Nanobody variants against a polymerase beta nucleotidyltransferase domain

The starting design is a 116-residue nanobody, and its target is a bacterial polymerase beta nucleotidyltransferase domain-containing protein. All structures and binding effects here come from computation, not measurement.

Target sequence: MMDYVIAWKDRIRGDEEKRVKLFQEAMDAAIHAAQILVDEFGASKVYLFGSLLNIDDFTIHSDVDIAVEGLKVELYFKALNHIWAILPRGVGIDLVPLEDAGESLKAKIFEIGAILYEKRLAYP

Starting binder: QLQLVESGGGLVQAGGSMRLSCAASGSVSSFLMGWHRQAPGKQRELVAAILRDATDYDDSVKGRFTISRDNTKNTVYLQMNSLKVEDTAVYYCARVSFDDGTTRYWGQGTQVTVSS

Here is the predicted structure of the unmutated complex.
Amino acid sequence: MMDYVIAWKDRIRGDEEKRVKLFQEAMDAAIHAAQILVDEFGASKVYLFGSLLNIDDFTIHSDVDIAVEGLKVELYFKALNHIWAILPRGVGIDLVPLEDAGESLKAKIFEIGAILYEKRLAYP
Amino acid sequence: QLQLVESGGGLVQAGGSMRLSCAASGSVSSFLMGWHRQAPGKQRELVAAILRDATDYDDSVKGRFTISRDNTKNTVYLQMNSLKVEDTAVYYCARVSFDDGTTRYWGQGTQVTVSS
């Protein structure tokens, strides 16, 4: 009777704590990935989109969704492999070259996406 | 609406060769295309991928497997040489589209069985 209700509440609290922890780890990984893309692979700018934009949309099955501007195609898989190594266990990545993104996705990124990192310009 | 149909699988002895084909009902050019595999009791894993002229391979298949495509036939290939028993799996073709989000399209798979 009360043991059932208490066990159910404990399970729900445990699941929420795991989800929030994973969100924090995934966000940290996304920021780190953006720095790698710009600083090591020469990208111009990196955007976050998808479920990491809002913790309420995030689930334990969510991927990290980032779009990258200015990544040379010959570096795409090398960059992806470097980023894969820093992801939390069980978290996947969608790395979208902005140059290959459809117009609908570009509009979403520019309207509601977030800039994670961008190349610092030299003096004008 | 996009359909991917794998073919070319079957039984082969270790050390042998096999070519898988993935026929698409639409274009395969300028998309991220890949071959994945799933052995019994294991998770599906990426084997090979191609984006425009760039390719990548899992370390376990480098030097043995080659991904390619024929854009005029809307077909992606996986040439598998020096096959090993551990290559036994169902092989899936995939296309990743970036139109409105990231969408993955999967074929139904083709069985590859490598006997010793």

Numbering is sequential along each chain, not by an antibody scheme. Binder L32 in CDR1 and A49, L51, A54 and D56 in CDR2 gather around F77 on a target helix, while binder R52 forms a salt bridge with target D100. In CDR3, binder F98, T102 and R104 lie along the target strand carrying D94, V96 and P97, and binder D99 and D100 meet the target helix carrying S104, L105 and K108. Each mutant is made from, and compared with, the best design so far, called the parent.

Judged against the parent, the D56N mutant's predicted hold on the target is neither firmer nor looser. The amide stays against target F77 but gives up the aspartate's hydrogen bond to target N81. Elsewhere, binder L32 leaves target Y76 and binder R104 loses its salt bridge to target D63. These contacts appear dispensable, and the parent stands.

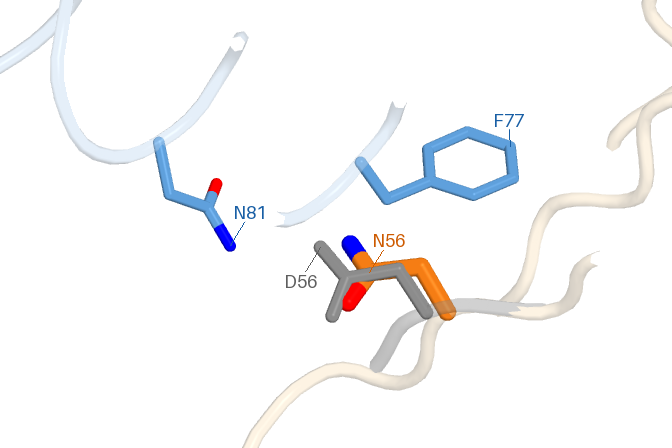
D56N beside target F77 and N81, with the old side chain gray, the new one orange and target residues blue. These views use one predicted model apiece and draw its polar contacts as dashes; the text counts only contacts that most of the models share.

D56I, when compared with the parent, produces far looser predicted binding. The mutant cannot be placed reliably on the target, so there are no new contacts to read. Since asparagine is tolerated without the bond to target N81, the likelier problem is a branched, nonpolar side chain where a small polar one fits. D56 stays.

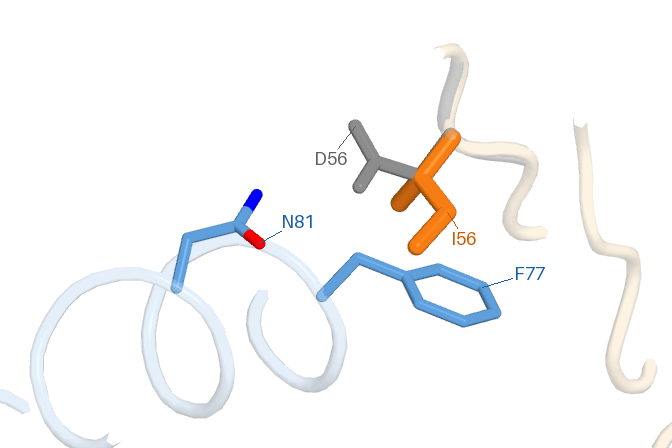
D56I laid onto the parent's pose, with target F77 and N81.

Consider T102V. Relative to the parent, computed affinity is greatly raised. Valine keeps the threonine's contact with target D94 and also reaches F49 in a target loop. Swapping a hydroxyl for a methyl preserves the shape of this CDR3 side chain, and probably offers the aromatic ring a better nonpolar partner. This mutant becomes the parent.

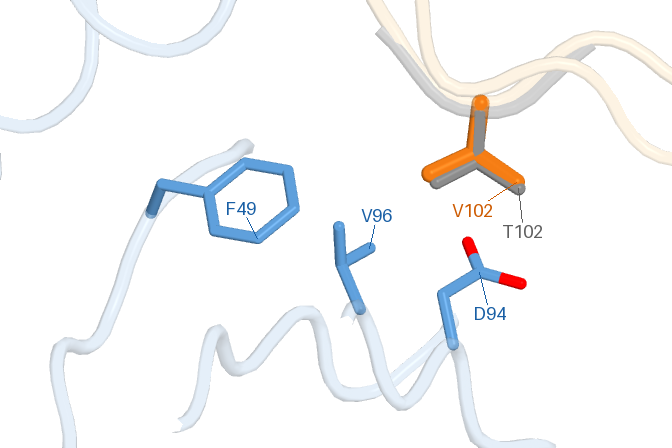
T102V with target F49, D94 and V96.

A54I is predicted to be detrimental to binding relative to the parent. Alanine sits against target V73 and F77, and isoleucine keeps both while extending to target E74. The added contact brings no benefit, perhaps because this particular shape fits awkwardly against the helix. A54 stays.

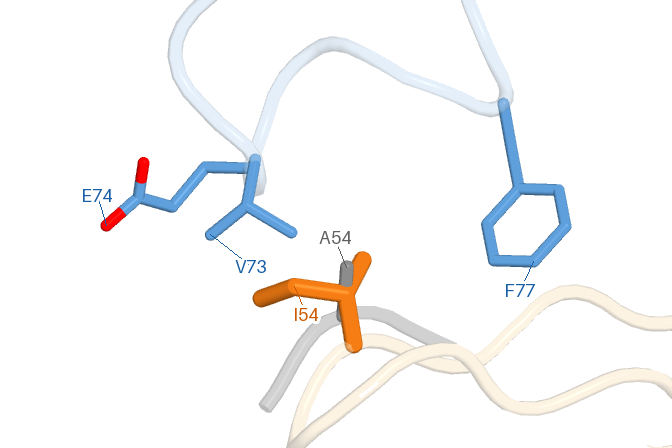
A54I with target V73, E74 and F77.

The binder with F98W is a stronger predicted hit than the parent. Like phenylalanine, tryptophan rests on target V96, P97 and D100 and keeps a backbone hydrogen bond to target G102, although contact with target A101 goes. No new partner explains the gain, but the broader indole may cover this patch more fully. F98W is carried forward with T102V.

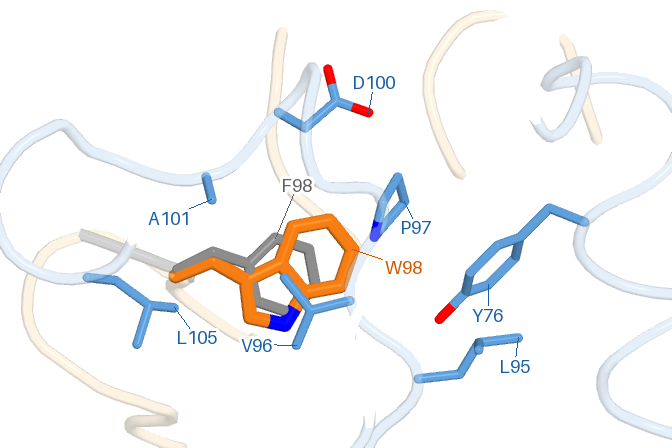
F98W among target residues including V96, P97, D100 and A101.

In comparison to this updated parent, the binder carrying D56N shows essentially no change in modelled affinity. Again the contact with target F77 survives and the hydrogen bond to target N81 does not. Neither that bond nor the negative charge seems necessary in either background. The mutation is not kept.

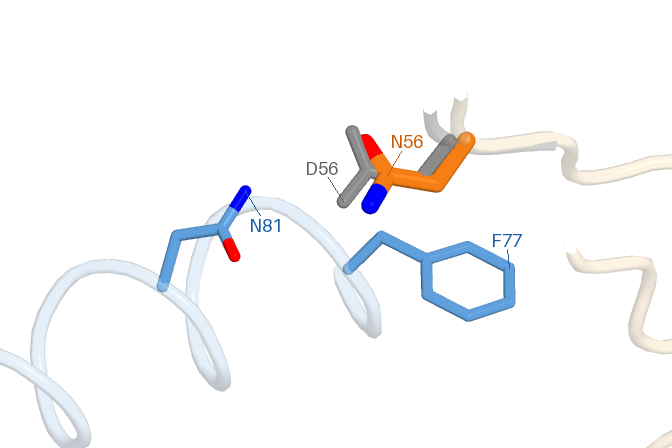
D56N with target F77 and N81.

Judged against the parent, the T55S mutant's expected grip is about the same. Threonine and serine both only graze target F77, so the methyl group removed from this CDR2 position probably does little at the interface. T55 remains.

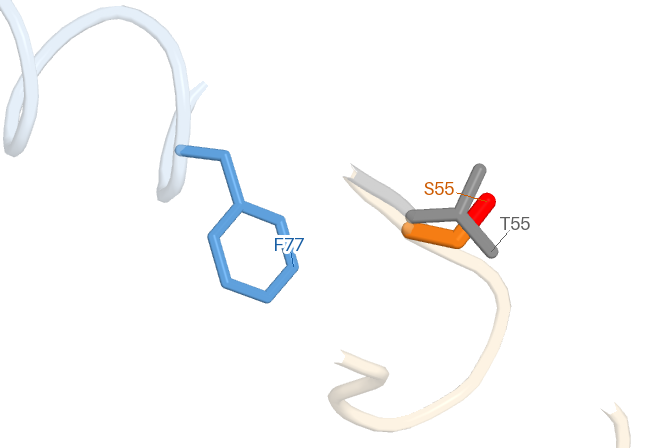
T55S with target F77.

A54V, when compared with the parent, produces equivalent computed binding. Valine adds target E74 to the alanine's contacts with target V73 and F77. These are the same partners that isoleucine has, so the contacts alone do not explain why valine is tolerated and isoleucine is not. The parent is unchanged.

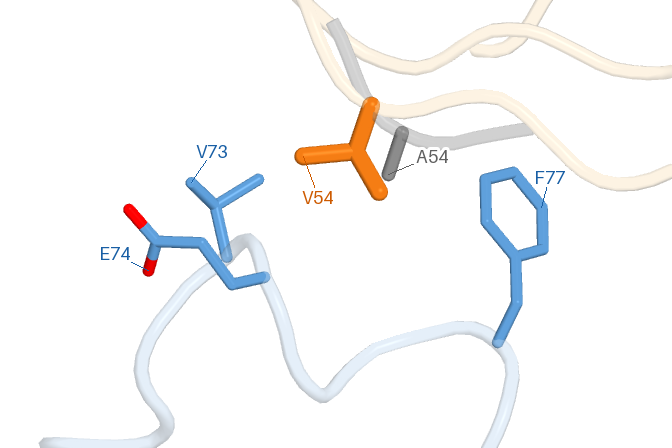
A54V with target V73, E74 and F77.

Consider L51F. Predicted affinity is neither raised nor lowered relative to the parent. The ring keeps the leucine's contacts with target V73, Y76 and F77 and spreads to target P97 and D100, while binder A54 loses touch with target V73. The wider reach may be offset by a small shift in how CDR2 sits. L51 stays.

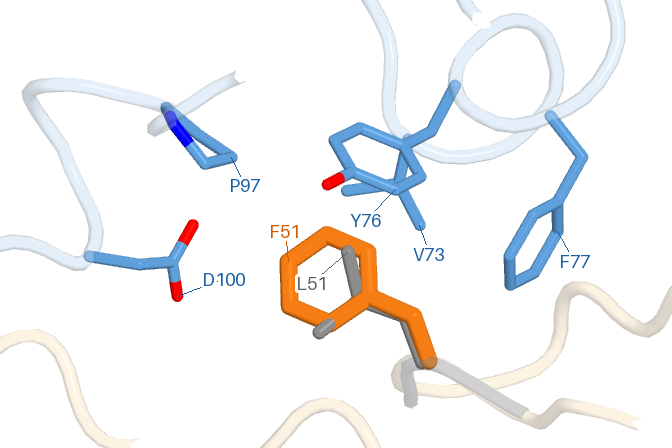
L51F with target V73, Y76, F77, P97 and D100.

F31P is predicted to be beneficial for binding relative to the parent. The phenylalanine in CDR1 makes no lasting contact with the target, whereas proline settles against target D100. Proline also restricts the backbone, so the gain may come from the loop's shape as well as from the contact. F31P joins F98W and T102V in the parent.

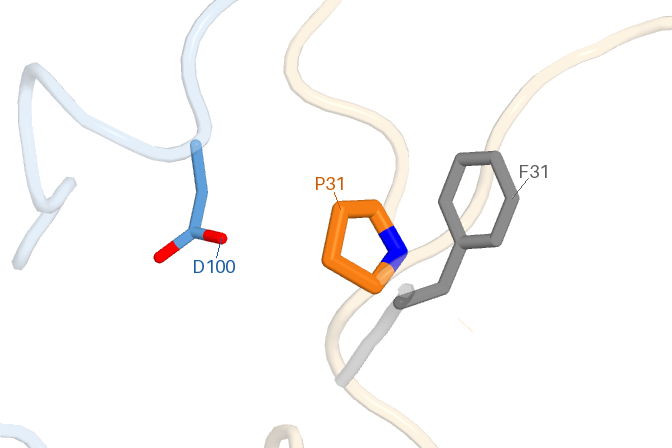
F31P with target D100.

The binder with R104Y is modelled as a hit comparable to the parent. The arginine's salt bridge to target D94 gives way to a hydrogen bond from tyrosine. A neutral donor seems to serve this carboxylate about as well as a positive charge does. R104 is retained.

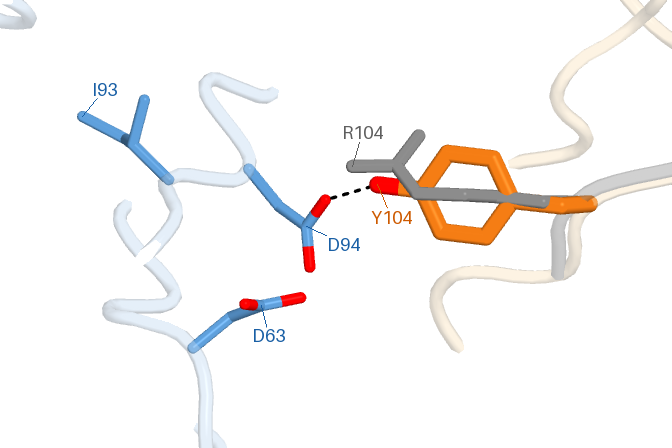
R104Y with target D63, I93 and D94.

In comparison to the parent, the binder carrying R52K shows no real change in predicted affinity. Lysine reproduces both of the arginine's roles, lying against target V73 and pairing with target D100, as suits another long cationic side chain. Binder P31 loses its contact with target D100 at no evident cost, which hints that the proline's value lies more in loop shape. R52 stays.

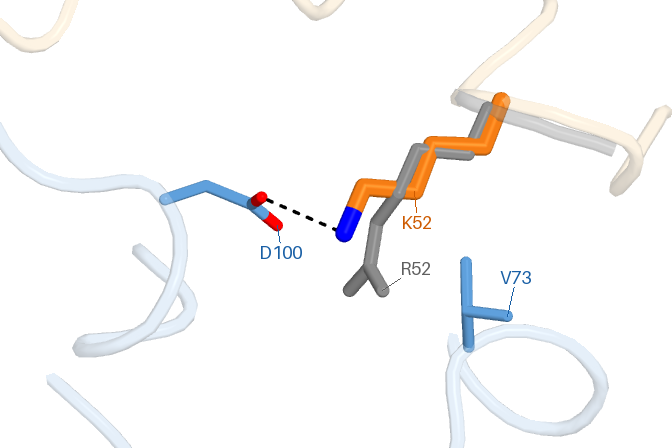
R52K with target V73 and D100.

Judged against the parent, the A54Y mutant's computed hold is no firmer and no looser. Tyrosine keeps target V73 but trades target F77 for E74, and binder P31 comes away from target D100. With so large a residue tolerated, size alone cannot account for the isoleucine result. Alanine is kept.

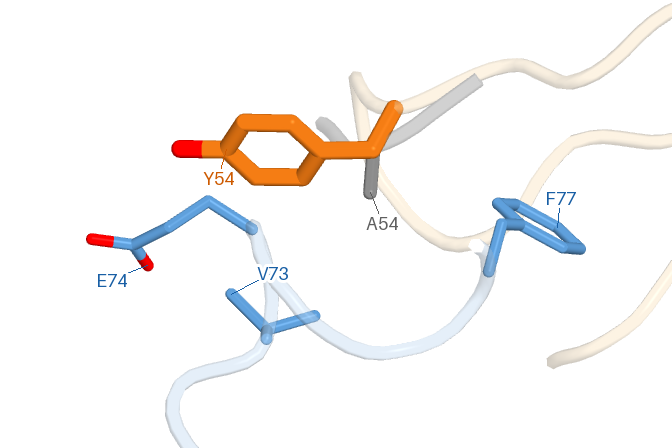
A54Y with target V73, E74 and F77.

M33A, when compared with the parent, produces equivalent predicted binding. Neither methionine nor alanine at this CDR1 position touches the target consistently, so shortening the side chain probably takes nothing from the interface. The parent stands.

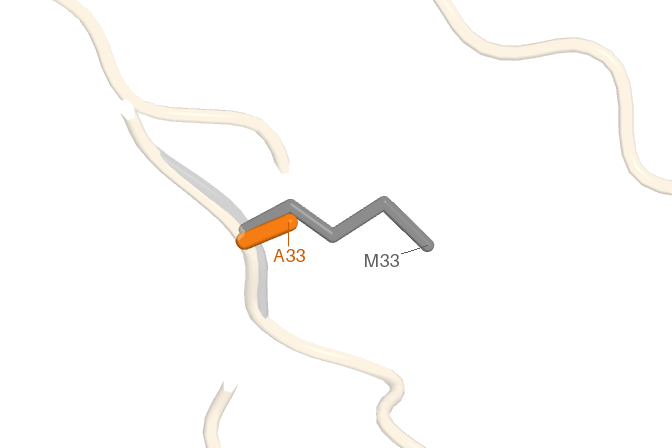
M33A, with no target residue close enough to be drawn.

Consider L51R. Relative to the parent, modelled affinity stays level. Arginine keeps target Y76 and F77, exchanges target V73 for P97, and forms a salt bridge with target D100. Its aliphatic stem may stand in for leucine, while the new charge pair may only repay the cost of taking a charged group out of water. Leucine remains.

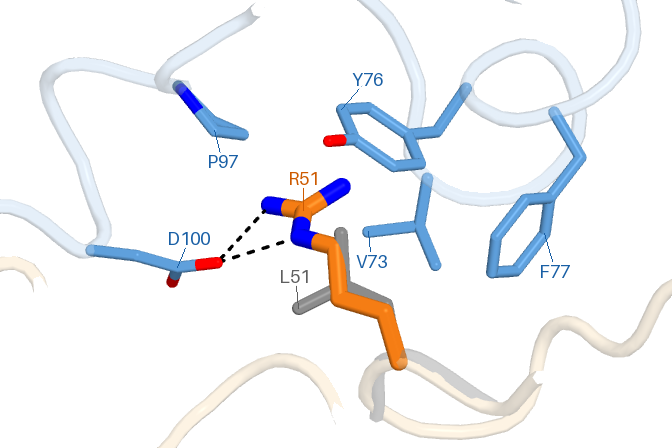
L51R with target V73, Y76, F77, P97 and D100.

L32F is expected to be neutral for binding relative to the parent. Leucine here touches target F77, and phenylalanine reaches target Y76 as well, while binder P31 loses contact with target D100. The larger ring seems to redistribute the CDR1 contacts without improving the fit, and it is not carried forward.

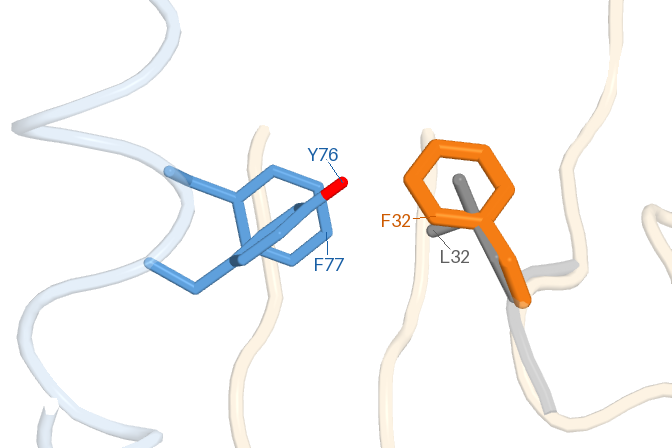
L32F with target Y76 and F77.

The best design of the series carries F31P, F98W and T102V. It is predicted to bind far better than the start, and its interface is modelled with confidence.

Final binder: QLQLVESGGGLVQAGGSMRLSCAASGSVSSPLMGWHRQAPGKQRELVAAILRDATDYDDSVKGRFTISRDNTKNTVYLQMNSLKVEDTAVYYCARVSWDDGVTRYWGQGTQVTVSS

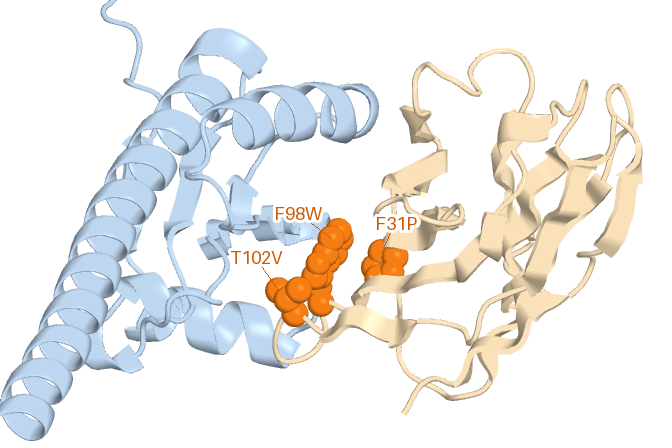
The whole final complex, with the target pale blue, the binder pale orange and the side chains that differ from the start as orange spheres.

The predictions favor a binder that covers both the target helix around V73, Y76 and F77 and the target strand from D94 to P97. Along the strand, they prefer nonpolar valine to threonine at binder 102, beside target F49, and tryptophan to phenylalanine at binder 98, over target V96 and P97. In CDR1 they prefer proline at 31. The modelled interface also uses backbone hydrogen bonds from CDR3 to target G102 and L105, and a salt bridge from binder D100 to target K108, though no mutant tests their worth.

Around the helix, the predictions favor a small polar residue, aspartate or asparagine, at binder 56, while leucine at 32 and 51 and alanine at 54 are sufficient. Target D100 accepts either arginine or lysine at binder 52, and target D94 either arginine or tyrosine at binder 104. The residues to avoid are isoleucine at binder 54 and, above all, at 56. Larger side chains at binder 32, 51 and 54 reach new target residues but bring no predicted gain.